# A minibinder on the helical face of chorismate mutase

The binder covers a mostly helical surface of a Streptomyces chorismate mutase, where tyrosine and leucine side chains lie among serines and charged residues. It meets this surface mainly through its first and third helices. All structures and binding effects described here are computed, not measured.

Target sequence: MSAALDVAAPVTQAPQPVPASAGEQEVRARLAELDGQIITMVLRRAELARYDQSSRRLSGLPASELAWENAVLGRYADALGRQGADIGRALLTLSRLPPPYPSAGRGPSRAE

Starting binder: NKRVVRELHRILLEILALIESGGDPREKARRISPKLRRIRRIFYRHRGNPGVAEVIENPMRFLVSVIENPEVKREAREILEEVQRHRRAQQ

Co-folded model of the target and the binder:
Amino acid sequence: MSAALDVAAPVTQAPQPVPASAGEQEVRARLAELDGQIITMVLRRAELARYDQSSRRLSGLPASELAWENAVLGRYADALGRQGADIGRALLTLSRLPPPYPSAGRGPSRAE
Amino acid sequence: NKRVVRELHRILLEILALIESGGDPREKARRISPKLRRIRRIFYRHRGNPGVAEVIENPMRFLVSVIENPEVKREAREILEEVQRHRRAQQ
Repeated sequence: MSAALDVAAPVTQAPQPVPASAGEQEVRARLAELDGQIITMVLRRAELARYDQSSRRLSGLPASELAWENAVLGRYADALGRQGADIGRALLTLSRLPPPYPSAGRGPSRAE
Repeated sequence: NKRVVRELHRILLEILALIESGGDPREKARRISPKLRRIRRIFYRHRGNPGVAEVIENPMRFLVSVIENPEVKREAREILEEVQRHRRAQQ
């Protein structure tokens, strides 16, 4: 039971847990739908944030600015409290552009 | 490059304003489609510049997600796929 991934166990399918009540299952389905909406919004934000960063870089500006990032953190904290700042920080991290590709010298200066 | 960014910003903001406006969904779709074609023309005009293709890909992903009209969403997806195919060929 313990070691062997227990394995073998029980599963031509995932193990069948005790069924949640119908009410509990409906609440969890609603939560899953909300999570899907949140994920969609996070992805949309990341795409637009990456556009902002890449267009700035193409224009010869730094991709991101500390003041703008602090404003994002402040907005989330103001709306959602301290844990909102953690959410804002995760969103900034998720949307960060990768380093520039090496052609054209858009990334780090060639001399640097 | 700054001129390209300004034109892309203008087009993207025009599309977003249409998406967010009230009014007839068919009229919005008719007005969005030519703006997508303007983005596509910018992509082809600048296809030798990898930075332009990179800049265009993200807003196209965003527009595919945000546009609800099926025909216009498909048009946006086709442009996105062309951009992605081009970027892969440059690697």

Every replacement is in the binder, and each mutant is built on the best design so far and compared with it.

## The center and rim of the site

Binder L12 touches target Y51, and binder V55 lies against target Y51, S54, S55 and L58. What does L12F+V55Y do?

It brings a large predicted loss, and no reliable bound arrangement emerges. A ring may be too bulky for the enclosed position 55, although L12F could also be responsible.

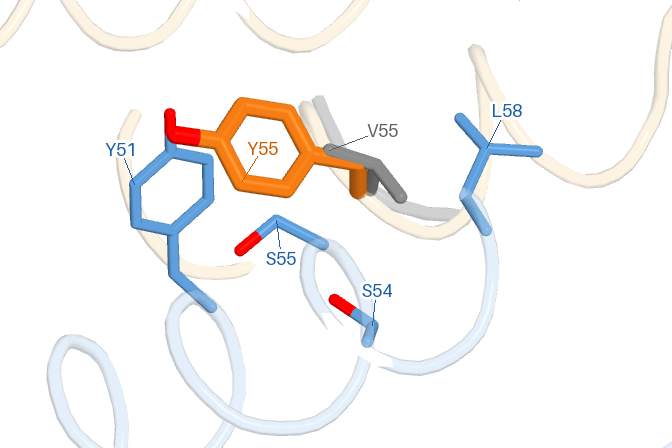
V55Y is laid onto the earlier design's pose near target Y51, S54, S55 and L58, with the old side chain gray, the new one orange and target residues blue. In every panel, a dashed line is a polar contact in that particular model; the discussion ignores those that don't recur across predictions.

Binder P50 rests against target Y101, while binder V52 grazes target L58. How does P50I+V52A fare?

Computed binding goes down. Neither new residue keeps a steady contact, though binder N58 gains a hydrogen bond to target E47. Lost packing at the rim may matter, but the two effects cannot be separated.

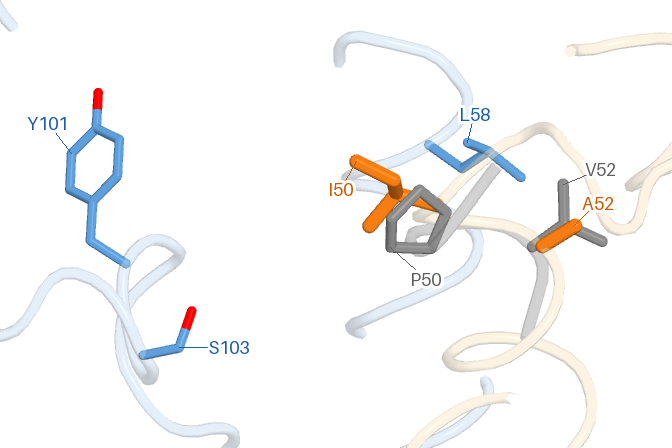
P50I+V52A is shown with target L58, Y101 and S103.

## Around target E47 and R44

Binder N58 sits against target E47, R50 and Y51. What happens with the flexible, nonpolar side chain of N58M?

The mutant ranks worse. Methionine keeps target R50 and Y51, leaves E47, and reaches S54 and L97. Reaching more of the surface is evidently not enough.

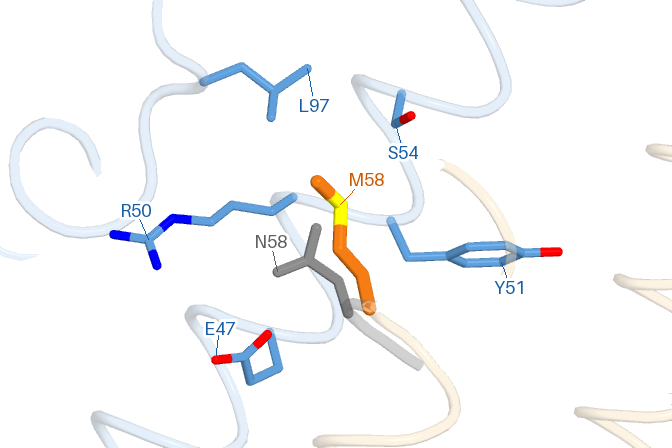
N58M is shown with target E47, R50, Y51, S54 and L97.

Binder R61 lies against target E47. What is the effect of R61F?

It is expected to reduce affinity. Phenylalanine still touches target E47, and binder N58 gains a hydrogen bond to that residue, but a neutral ring probably suits a carboxylate less well than a positive charge does.

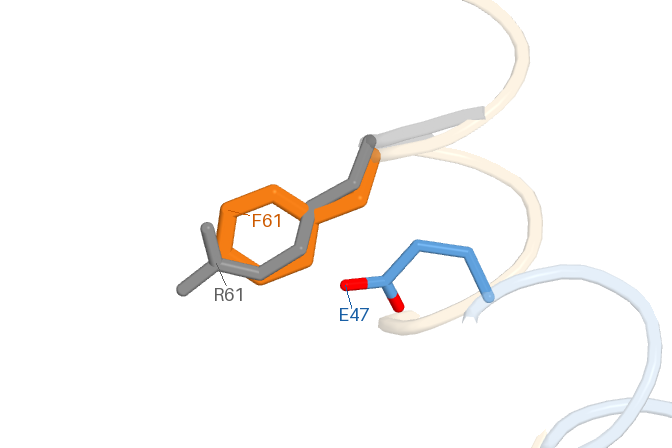
R61F is shown with target E47.

How does R61K, at the same contact with target E47, compare?

The ranking is essentially unchanged, so arginine stays. Lysine keeps the contact, which suggests that the charge matters more than the group carrying it.

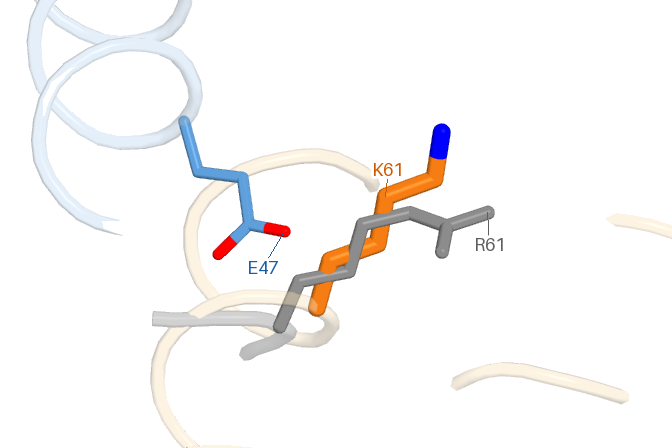
R61K is shown with target E47.

Binder S65 nestles against target R44 and hydrogen-bonds to it, including through a backbone atom. What follows from S65N?

Computed binding drops sharply, and the binder cannot be placed with confidence. Asparagine is also polar, but its extra length may spoil a close fit that serine allows.

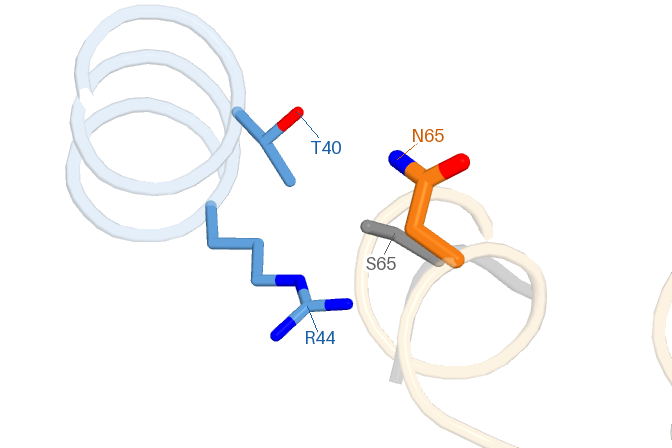
S65N is laid onto the earlier design's pose near target T40 and R44.

## The two ends of the target helix

Binder V5, in the first helix, meets target S55 and L58. What does V5L do there?

It ranks far lower, with no dependable model of the complex. Both residues are hydrophobic, so the likely problem is leucine's longer reach in a tight space.

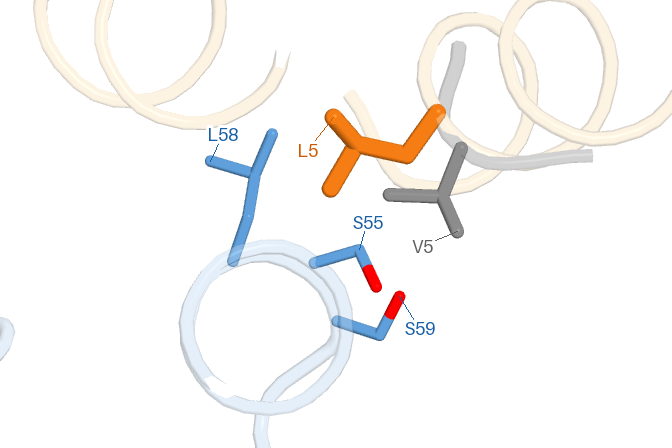
V5L is laid onto the earlier design's pose near target S55, L58 and S59.

Binder F62 covers target R44 and L48, close to the hydrogen bonds between binder S65 and R44. How does F62T+S65R perform?

The predicted loss is large, and the binder's placement becomes uncertain. Threonine gives up a broad nonpolar surface, while arginine puts bulk and like charge beside target R44. Either could be enough.

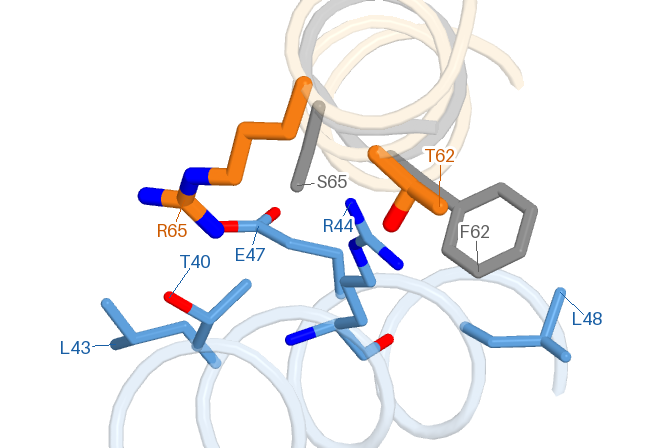
F62T+S65R is laid onto the earlier design's pose near target T40, L43, R44, E47 and L48.

Binder P50 touches target Y101, and binder E54 touches target S54. What comes of P50K+E54Q?

Computed binding holds about level, and the pair is not kept. Lysine finds no steady partner, glutamine only brushes target S54, and binder N58 gains a hydrogen bond to target E47. The proline's contact therefore seems dispensable, at least in this combination.

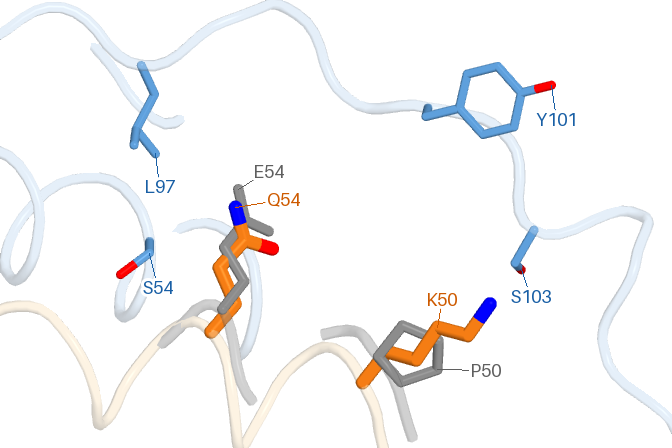
P50K+E54Q is shown with target S54, L97, Y101 and S103.

Binder V55 is surrounded by target Y51, S54, S55 and L58, while binder V66 touches target R44. What is the result of V55I+V66W?

The mutant ranks far worse and yields no trustworthy bound structure. Both side chains grow, so crowding is plausible. This is another loss involving a larger residue at 55, but the tryptophan may be the cause.

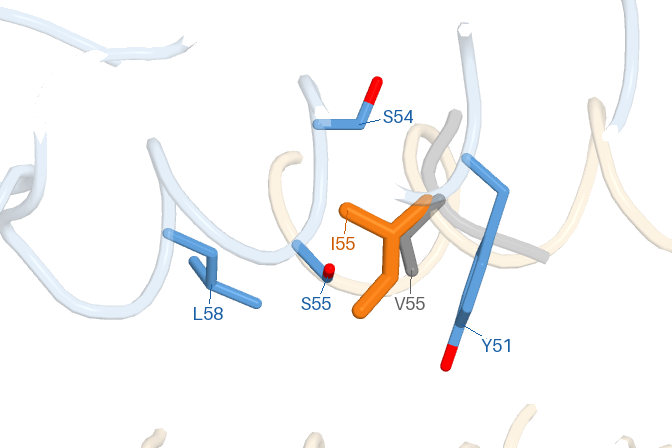
V55I is shown with target Y51, S54, S55 and L58.

## From target Y51 toward L58

Binder N58 still lies against target E47, R50 and Y51. What does N58F do?

It gives a predicted gain and becomes the best design so far. Phenylalanine touches target R50, Y51, S54 and L97, just as methionine did, so the contacts alone do not explain the difference. A rigid, flat ring may fit better beside the arginine and tyrosine.

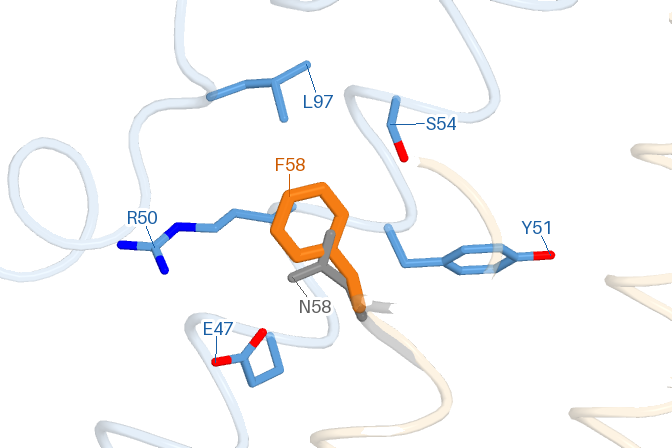
N58F is shown with target E47, R50, Y51, S54 and L97.

Binder G51 makes only glancing contact with target L58. How does G51L fare on the design carrying N58F?

Computed binding falls steeply, and the modelled arrangement is unreliable. There may be no room for leucine as this particular design sits on the target.

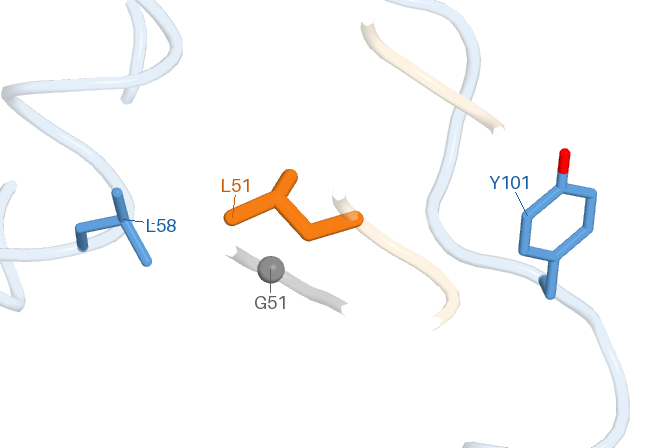
G51L is shown with target L58 and Y101.

In the best design so far, binder E54 touches target S54 and forms a salt bridge with target R57. What does E54L change?

The ranking hardly moves, and glutamate stays. Leucine keeps the contact with target S54 without the salt bridge, while binder F58 picks up target E47. The charge pair appears to be optional.

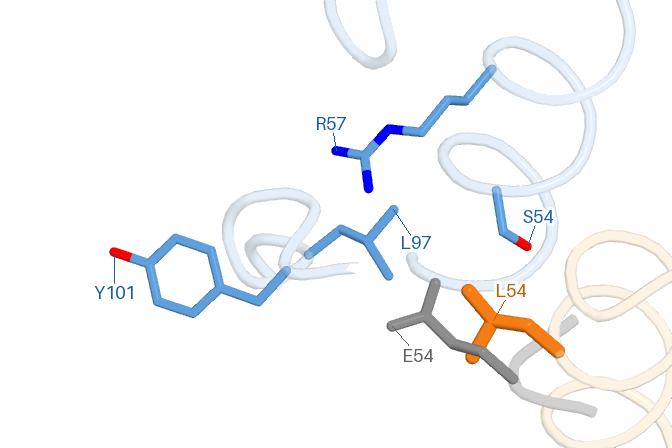
E54L is shown with target S54, R57, L97 and Y101.

Binder V4 has no steady contact, whereas binder V55 meets target Y51, S54, S55 and L58. What is the effect of V4I+V55A?

The pair is expected to enhance affinity, and both replacements are carried forward. Isoleucine grazes target L58, and alanine keeps only target S54. Binder N1 gains a hydrogen bond to the backbone of target L58, binder E54 reaches target L97, and binder F58 trades target S54 for E47. A smaller residue at 55 may let the helices settle more comfortably, though neither replacement is tested alone.

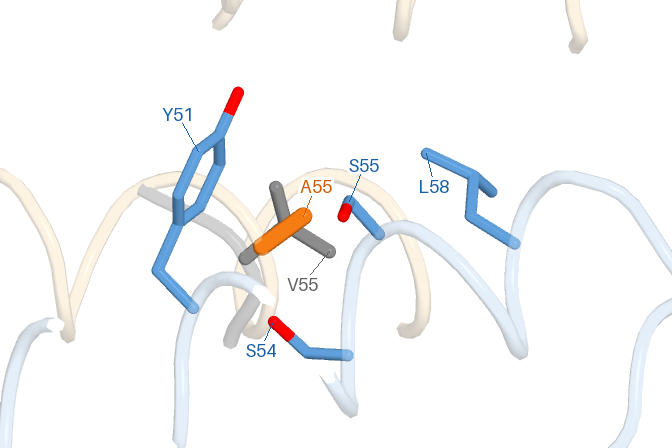
V55A is shown with target Y51, S54, S55 and L58.

Binder P59, within the third helix, rests on target Y51. How does P59M compare?

It ranks higher and joins the best design so far. Methionine also lies on target Y51. Binder A55 now touches that ring and makes a backbone hydrogen bond with target S54, to which binder E54 also hydrogen-bonds. Binder H9 loses its backbone hydrogen bond with target Y51, and the binder's E54 and F58 let go of target L97 and E47, respectively. Removing proline may relax the helix while supplying a more adaptable nonpolar side chain.

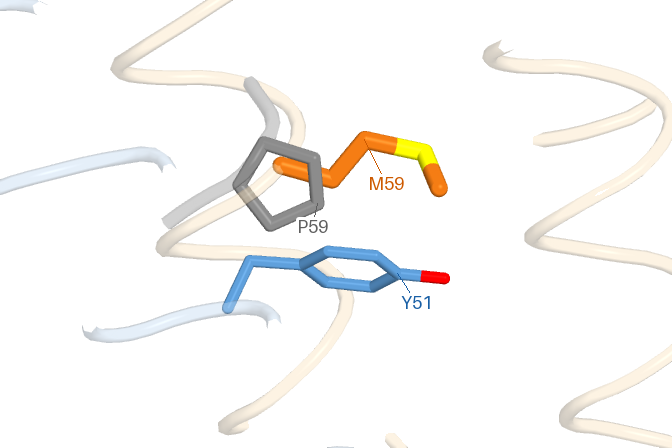
P59M is shown with target Y51.

Binder G51 now brushes target S54 and L58. What does G51L do with V4I+V55A+P59M also present?

There is no clear predicted change, so glycine stays. Leucine lies against target R57 and L58, and binder R61 gains a salt bridge with target E47, but binder N1 loses its hydrogen bond to the backbone of target L58. The intervening replacements may have made room for a side chain that earlier brought a large predicted loss.

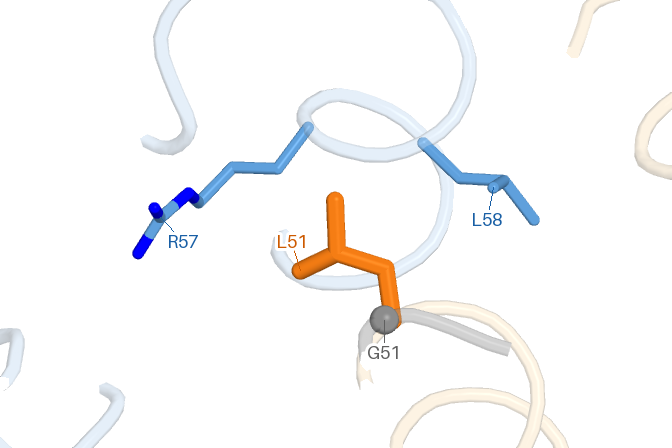
G51L is shown with target R57 and L58.

## The whole interface

The best design overall carries V4I+V55A+N58F+P59M. It ranks far better than the start, and its interface is predicted with confidence.

Final binder: NKRIVRELHRILLEILALIESGGDPREKARRISPKLRRIRRIFYRHRGNPGVAEAIEFMMRFLVSVIENPEVKREAREILEEVQRHRRAQQ

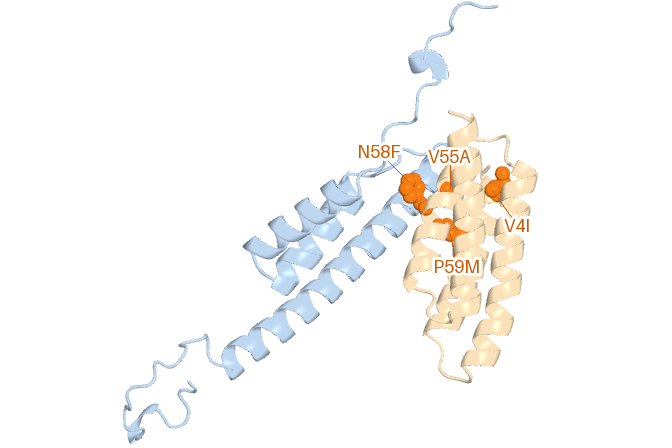
The final complex is shown with the target pale blue, the binder pale orange and the side chains that differ from the start as orange spheres.

The predictions favor a binder that surrounds target Y51, using H9, L12, A55, F58 and M59. An aromatic ring at binder 58 does better than asparagine or methionine, and methionine at 59 does better than proline. A small residue seems to suit 55, although that evidence comes entirely from paired replacements.

Toward target R44 and E47, the predictions favor serine at binder 65 and a positive charge at 61. F62 and V66 supply nonpolar cover there and are worth retaining, though neither is tested alone. Toward target S55 and L58, valine at binder 5 is preferred to leucine.

Binder 50 and 54 appear more tolerant, and room at 51 depends on the rest of the design. The main things to avoid are extra bulk at 5, 65 and probably 55, and a neutral ring at 61.